Researcher: The target is a peptidoglycan endopeptidase from Sphingorhabdus, possibly a single domain of it: MQIRITPAVTRQQAKVAQTALDLLGVPFLLHGRSADAGLDCVGLAGLCLSAAGEDAAVPTDYRLRGQHSVRACAYFDERHFSRVSDGSVVAGDILLLEPGVRQIHLAVMTPKGAVHAHLGLGRVVATPLPLPWPTIAQWRLIGD

The starting design is an 87-residue minibinder: MSKEEKKKLFKYYVDMFELQMLMFPLDLENNKRQLKDYLEEVKENGESEEEVIEYLEKLRKHVVNYLKAFKKQTAELLEKMIEVLKQ

Structure prediction before any mutation:
Amino acid sequence: MQIRITPAVTRQQAKVAQTALDLLGVPFLLHGRSADAGLDCVGLAGLCLSAAGEDAAVPTDYRLRGQHSVRACAYFDERHFSRVSDGSVVAGDILLLEPGVRQIHLAVMTPKGAVHAHLGLGRVVATPLPLPWPTIAQWRLIGD
Amino acid sequence: MSKEEKKKLFKYYVDMFELQMLMFPLDLENNKRQLKDYLEEVKENGESEEEVIEYLEKLRKHVVNYLKAFKKQTAELLEKMIEVLKQ
Repeated sequence: MQIRITPAVTRQQAKVAQTALDLLGVPFLLHGRSADAGLDCVGLAGLCLSAAGEDAAVPTDYRLRGQHSVRACAYFDERHFSRVSDGSVVAGDILLLEPGVRQIHLAVMTPKGAVHAHLGLGRVVATPLPLPWPTIAQWRLIGD
Repeated sequence: MSKEEKKKLFKYYVDMFELQMLMFPLDLENNKRQLKDYLEEVKENGESEEEVIEYLEKLRKHVVNYLKAFKKQTAELLEKMIEVLKQ
């Protein structure tokens, strides 16, 4: 089944998606939080959310053990997001993925695909859906 | 679709196919590194054999699912290239 990405409905959703597209090609940097220095997946998500008026960082660590997905879910669940579970994908949606056992990854949905900071490639890329990693959760910004 | 739009769309799918081919070995190396790092962590923290077996079963499932997704996405990109040429 092919997953279509629906255009953003709100200005905030559009801002999240457009910021992600503007960051394509930014170098990967572990713990990177700015376009100038480089980004990891948390930094990418943080910049996109900050541009839309939300608080910046998801407080996660890249560790082999622990409850990183629980911490990420708590962050989004405590803010102006709603969980998406109906199979729809709207530009601006944030996907929490599991690229390895007990590891997390974050991607921002855009009309060009899933934008994410890829460690192996060393940069922010856009990848067609579906991504090859399981989806743990999906959030949509509730906004005006 | 104009000839120019058709050419751009075809090039887009070719680029996506090439991206997938670049990502594949890097993603597999990440899985290999994950196992190595986990086993070093076990050596230092002393997890039970049952915990290690559970991790390995999850890793096996993860790698198998990755390979299935890669196969499907690769085939779909080639199909889209063909569809563009038939338009």

Where do they meet?

Modeller: The binder's first helix lies against target H118, G120, L121, V125 and P128, and reaches toward Q103 and R65. Its second helix covers the target's loop segments P99 to V101 and P132 to W133. All structures and outcomes here are computed predictions, not experimental measurements.

Researcher: What does Q34N do in the first helix?

Modeller: It is predicted to be helpful and becomes the template, the design on which further substitutions are made. Glutamine rests against target G100 and hydrogen-bonds to Q103. Asparagine, a methylene shorter, bonds to the backbone of target V101 instead, which suggests its reach suits this loop better.

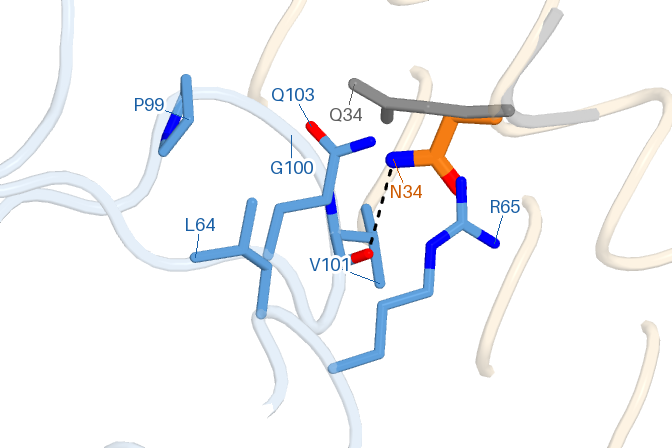
Q34N near target G100, V101 and Q103, with the old side chain gray, the new one orange and target residues blue. In every panel, a dashed line is a polar contact in that particular model; the text follows the consensus of the predictions, so the two can differ.

Researcher: And D37Q, a turn further along?

Modeller: That is computed to be neutral, so the template keeps D37. Aspartate only grazes target R65, while glutamine lies against it and forms a hydrogen bond. The closer contact may merely offset the loss of a negative charge near arginine.

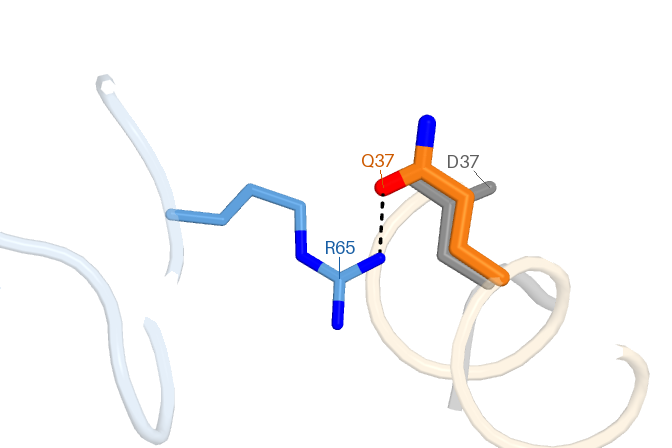
D37Q beside target R65.

Researcher: What about N34T?

Modeller: This mutant is predicted to bind more weakly, and N34 stays. Threonine gives up the bond to the target's V101 backbone for one to Q103, the original glutamine's partner. Reaching that backbone may be what sets asparagine apart from both.

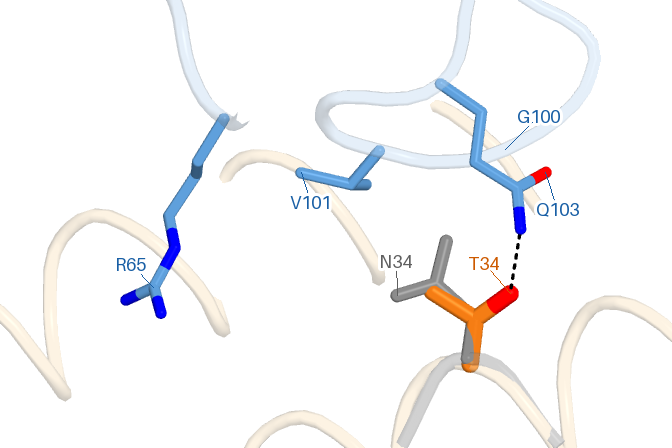
N34T with target G100, V101 and Q103.

Researcher: How does L59M fare in the second helix?

Modeller: It is predicted to be harmless, without a gain, and is not kept. Leucine and methionine both touch target V101, and either nonpolar chain seems to serve.

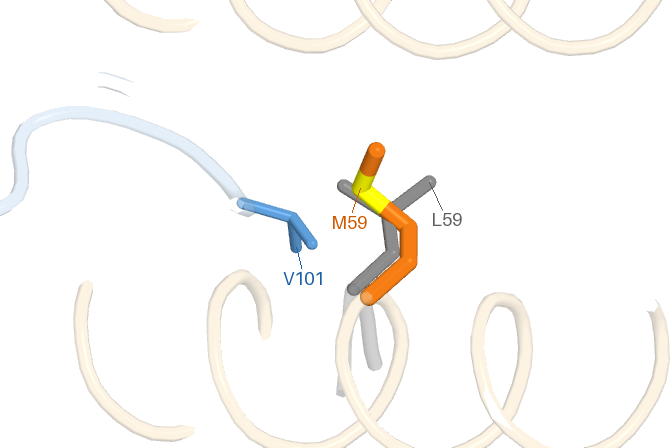
L59M beside target V101.

Researcher: And Q73H, further down that helix?

Modeller: Predicted binding is about the same, so Q73 remains. Histidine preserves glutamine's hydrogen bond to the backbone of target P130 and its contact with that proline. It also touches target P132, to no evident benefit.

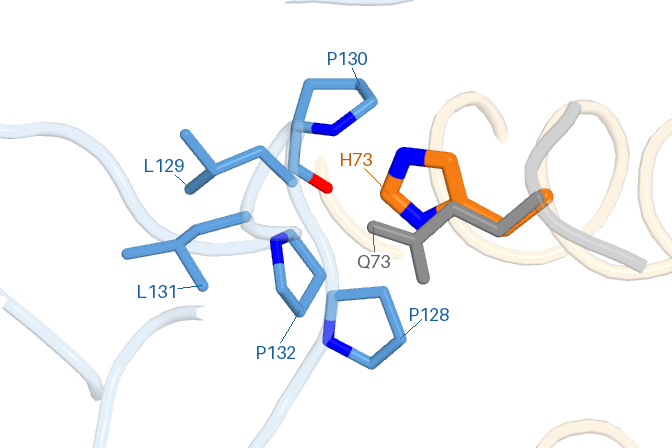
Q73H along target P128 to P132.

Researcher: What happens with M23D/H62Q/Y66F?

Modeller: The combination is computed to be highly unfavorable and is dropped. In the template, binder M23 sits against target H118, L121, T127 and W133, binder H62 bonds to the backbone of target E98, and binder Y66 covers target P132 and W133. The mutant cannot be placed reliably, so its contacts are unknown. Burying aspartate's charge could be costly, but no single substitution can be blamed.

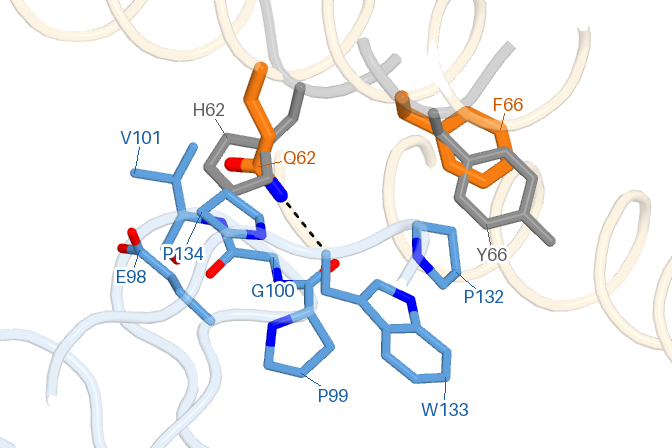
H62Q and Y66F with target E98 to V101 and P132 to P134.

Researcher: What does N30L do in the first helix?

Modeller: It is predicted to be harmful, and the template keeps N30. Asparagine hydrogen-bonds to target Q103, whereas leucine simply rests against P99 and Q103. Nonpolar contact apparently does not make up for depriving that amide of a partner.

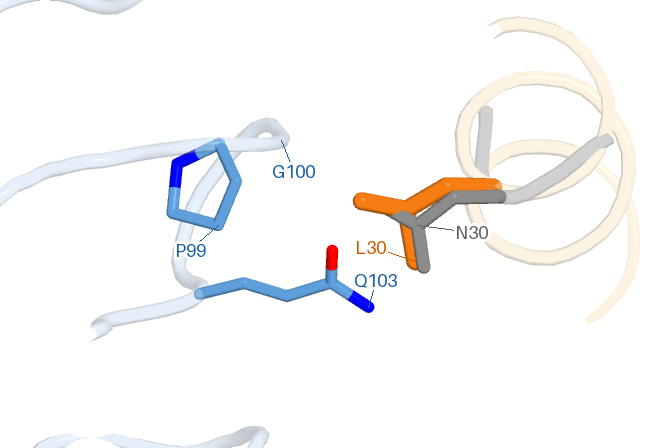
N30L with target P99, G100 and Q103.

Researcher: And M23Q?

Modeller: This mutant is predicted to bind far more tightly and becomes the template. Glutamine keeps methionine's contacts with target H118 and L121, loses the one with W133, and hydrogen-bonds to T127, which methionine only touched. Elsewhere, binder Y12, Q20 and Y38 gain contacts with target K112, P128 and R102, respectively. A chain of similar length with a neutral polar tip plausibly fills the space while satisfying the threonine, and may settle the whole helix.

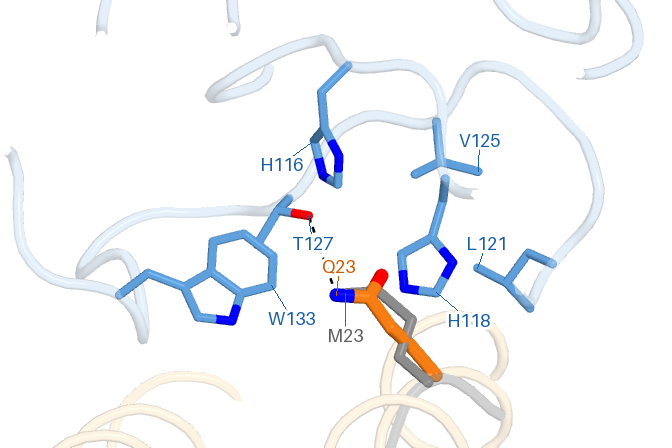
M23Q among target H118, L121, T127 and W133.

Researcher: What about L59E/N65R/K72I, all in the second helix?

Modeller: Together they are computed to be favorable, and all join the template. Binder E59 touches target V101 as leucine did. Binder N65 hardly reaches target P132, but arginine there extends across P132, W133 and P134. Binder I72 keeps lysine's contact with target P130 while losing its bond to the target's M1 backbone.

In the first helix, binder N31 gains a hydrogen bond to the backbone of target P99, and binder N34 gains one to target Q103. Target R102 loses its contact with binder Y38 and its salt bridge with binder E41. Better coverage of the proline-rich loop may explain the gain, though arginine's share is not isolated.

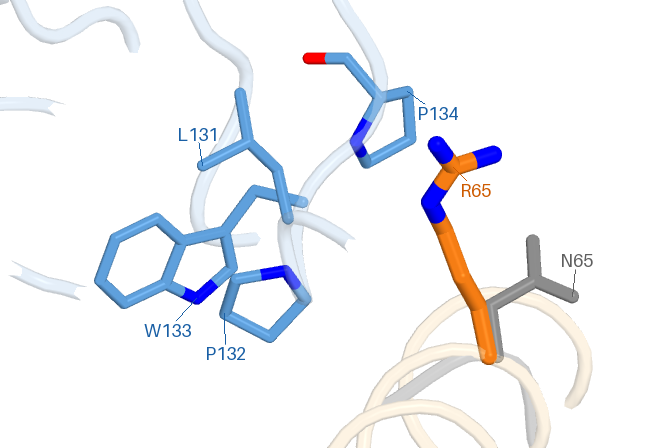
N65R beside target L131 to P134.

Researcher: How does L26K fare in the first helix?

Modeller: It is predicted to be harmless but is not adopted. Leucine touches target G120 and L121, lysine only G120, and binder E59 loses contact with target V101. Those lost contacts seem to matter little here.

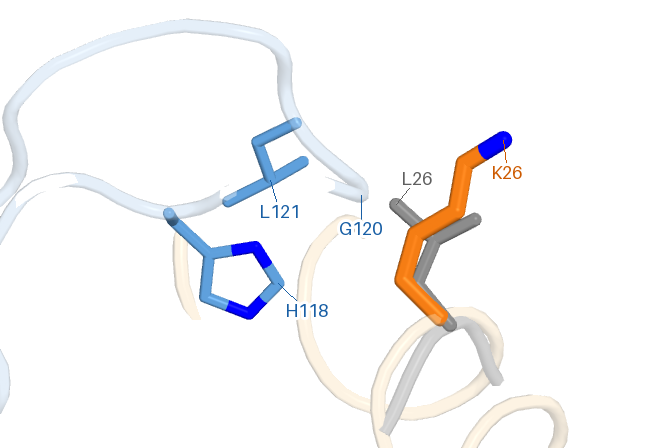
L26K with target H118, G120 and L121.

Researcher: And L19Y, two turns earlier?

Modeller: The mutant is predicted to bind more weakly, so L19 stays. Leucine rests on V125 in a target strand, and tyrosine trades that for a hydrogen bond to target R123. The ring may be too large to sit where leucine does.

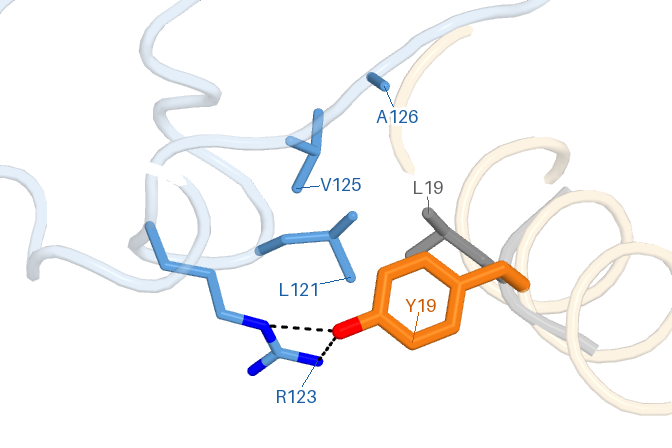
L19Y near target L121, R123 and V125.

Researcher: What does nearby L22E do?

Modeller: It is computed to be neutral, leaving the template unchanged. Leucine only brushes target L121, while glutamate lies against it and forms a salt bridge with target R123. The cost of drawing those charges out of water may cancel their attraction.

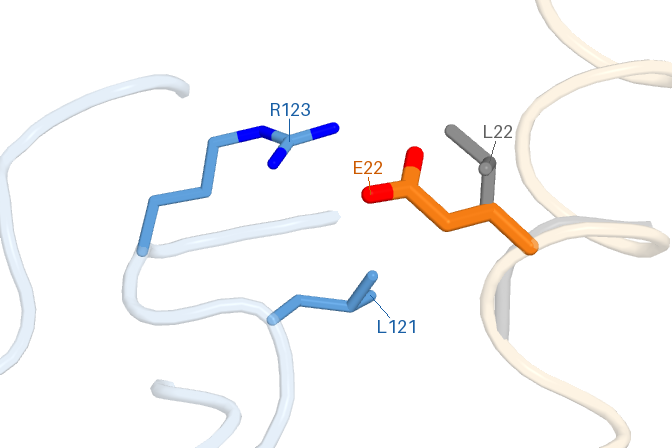
L22E with target L121 and R123.

Researcher: What about L19I/L26P/E59K?

Modeller: That set is predicted to be very harmful and is not carried forward. The template residues touch target V125, G120 with L121, and V101, respectively, but the mutant has no dependable bound arrangement to compare. Proline lacks a backbone amide hydrogen and could disrupt the first helix, although the branched isoleucine or the charge reversal might also contribute.

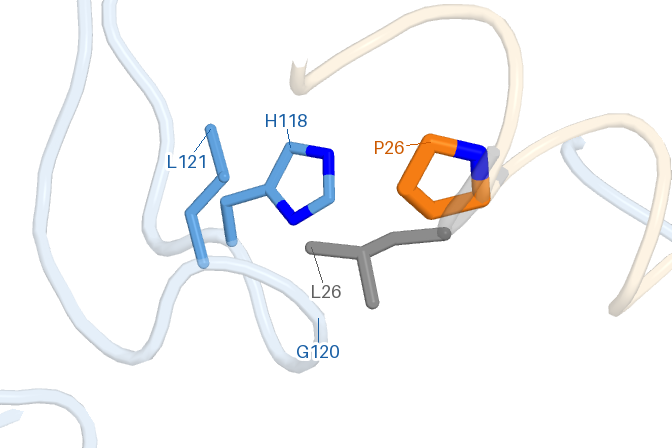
L26P with target H118, G120 and L121.

Researcher: And Y55F in the second helix?

Modeller: Predicted binding hardly changes, and Y55 stays. Tyrosine touches target V101 and R102, phenylalanine only V101. Binder E41 regains its salt bridge with target R102, binder E59 bonds to the target's V101 backbone, and binder K58 loses contact with that valine. These shifts may balance out.

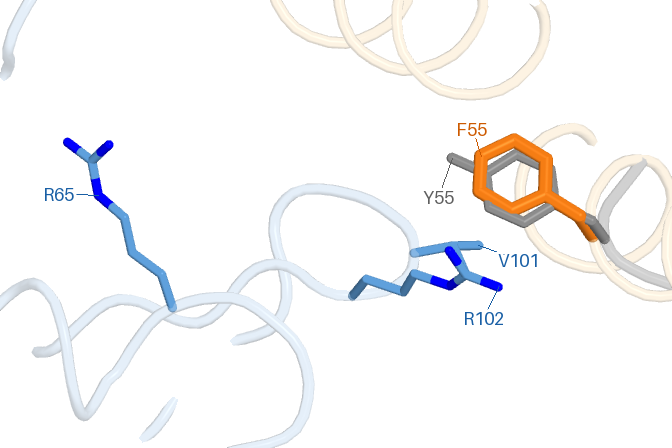
Y55F near target R65, V101 and R102.

Researcher: How does Q73T fare?

Modeller: It is predicted to be harmless, with no advantage, so the template keeps Q73. Glutamine now hydrogen-bonds to the backbone at target P128 and P130, while threonine just sits against those prolines. The bonds appear replaceable by close contact.

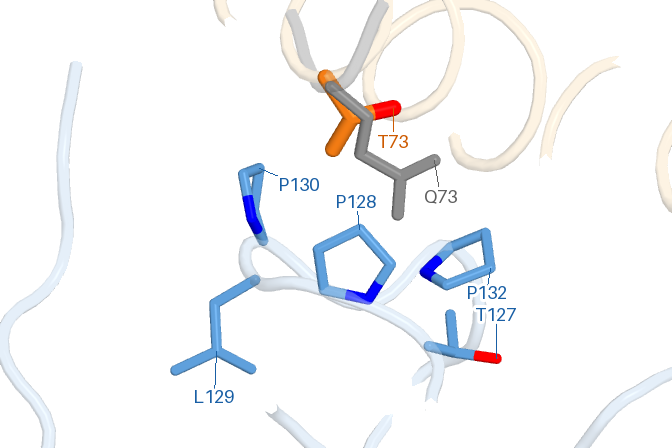
Q73T with target P128, L129 and P130.

Researcher: What happens with Q20R/Q23M/Q73N?

Modeller: This mutant is computed to be unfavorable and is set aside. Binder Q20 lies against target P128, whereas arginine only skims P128 and P132. Methionine at 23 still touches target T127 but loses the hydrogen bond. Asparagine at 73 bonds to the target backbone at L129 instead of P128 and P130, and binder N34 loses its bond to target Q103. Reversing M23Q probably contributes, given its effect alone, but the other substitutions may matter too.

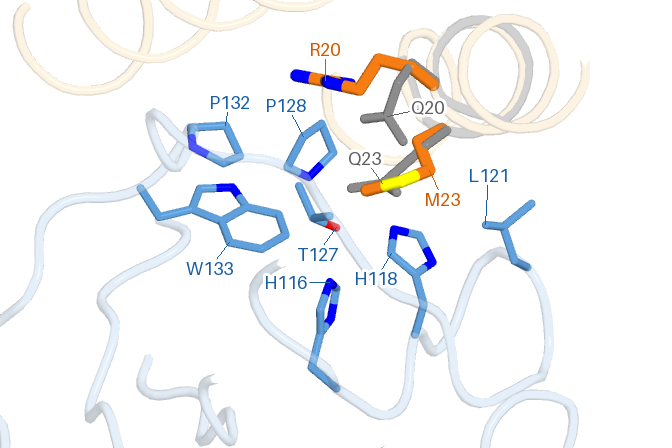
Q23M and Q20R with target H118, L121, T127, P128 and P132.

Researcher: And L19F?

Modeller: It is predicted to bind far more weakly, so leucine remains. Phenylalanine keeps the contact with target V125 and adds L121, but binder Q20 comes away from target P128, and binder A69 and I72 from target P130. Alongside tyrosine's result, this suggests that an aromatic ring fits poorly here, in this case perhaps shifting both helices.

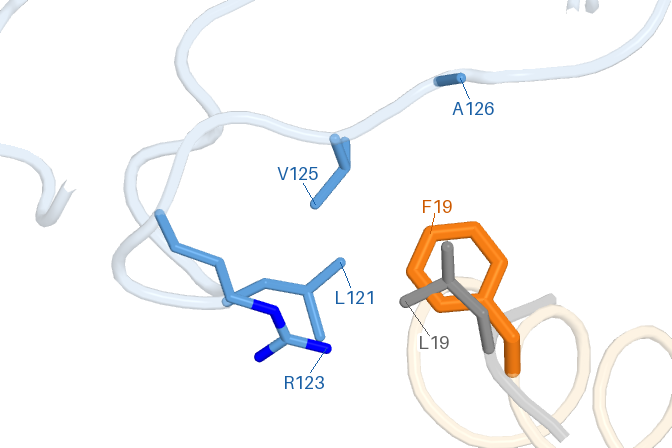
L19F near target L121, R123 and V125.

Researcher: Which design is best overall?

Modeller: The one carrying M23Q/Q34N/L59E/N65R/K72I. It is predicted to bind far more tightly than the starting design, with a confidently modelled interface. Its sequence is: MSKEEKKKLFKYYVDMFELQMLQFPLDLENNKRNLKDYLEEVKENGESEEEVIEYLEKERKHVVRYLKAFKIQTAELLEKMIEVLKQ

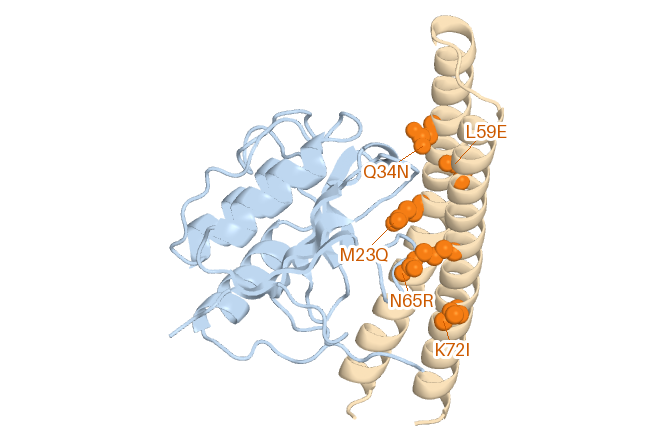
The final complex, with the target pale blue, the binder pale orange and side chains that differ from the start as orange spheres.

Researcher: What does this target want from a binder?

Modeller: The predictions favor neutral amides of suitable length along the first helix: glutamine at 23 to reach target T127, asparagine at 30 for target Q103, and asparagine at 34 for the target's V101 backbone. They also favor leucine at 19 against target V125. On the second helix, the preferred design sets H62 against the target's E98 backbone and spreads R65, Y66, A69, I72 and Q73 over the proline-rich loop, though the support for R65 and I72 comes only jointly with E59.

Binder positions 22, 26, 37, 55, 59 and 73 tolerate the single substitutions tried, and added bonds to target arginines bring no predicted gain. The predictions argue against aromatic rings at 19, a return to methionine at 23, leucine at 30 and threonine at 34. Aspartate at 23 and proline at 26 are also suspect, although each appears only alongside other substitutions.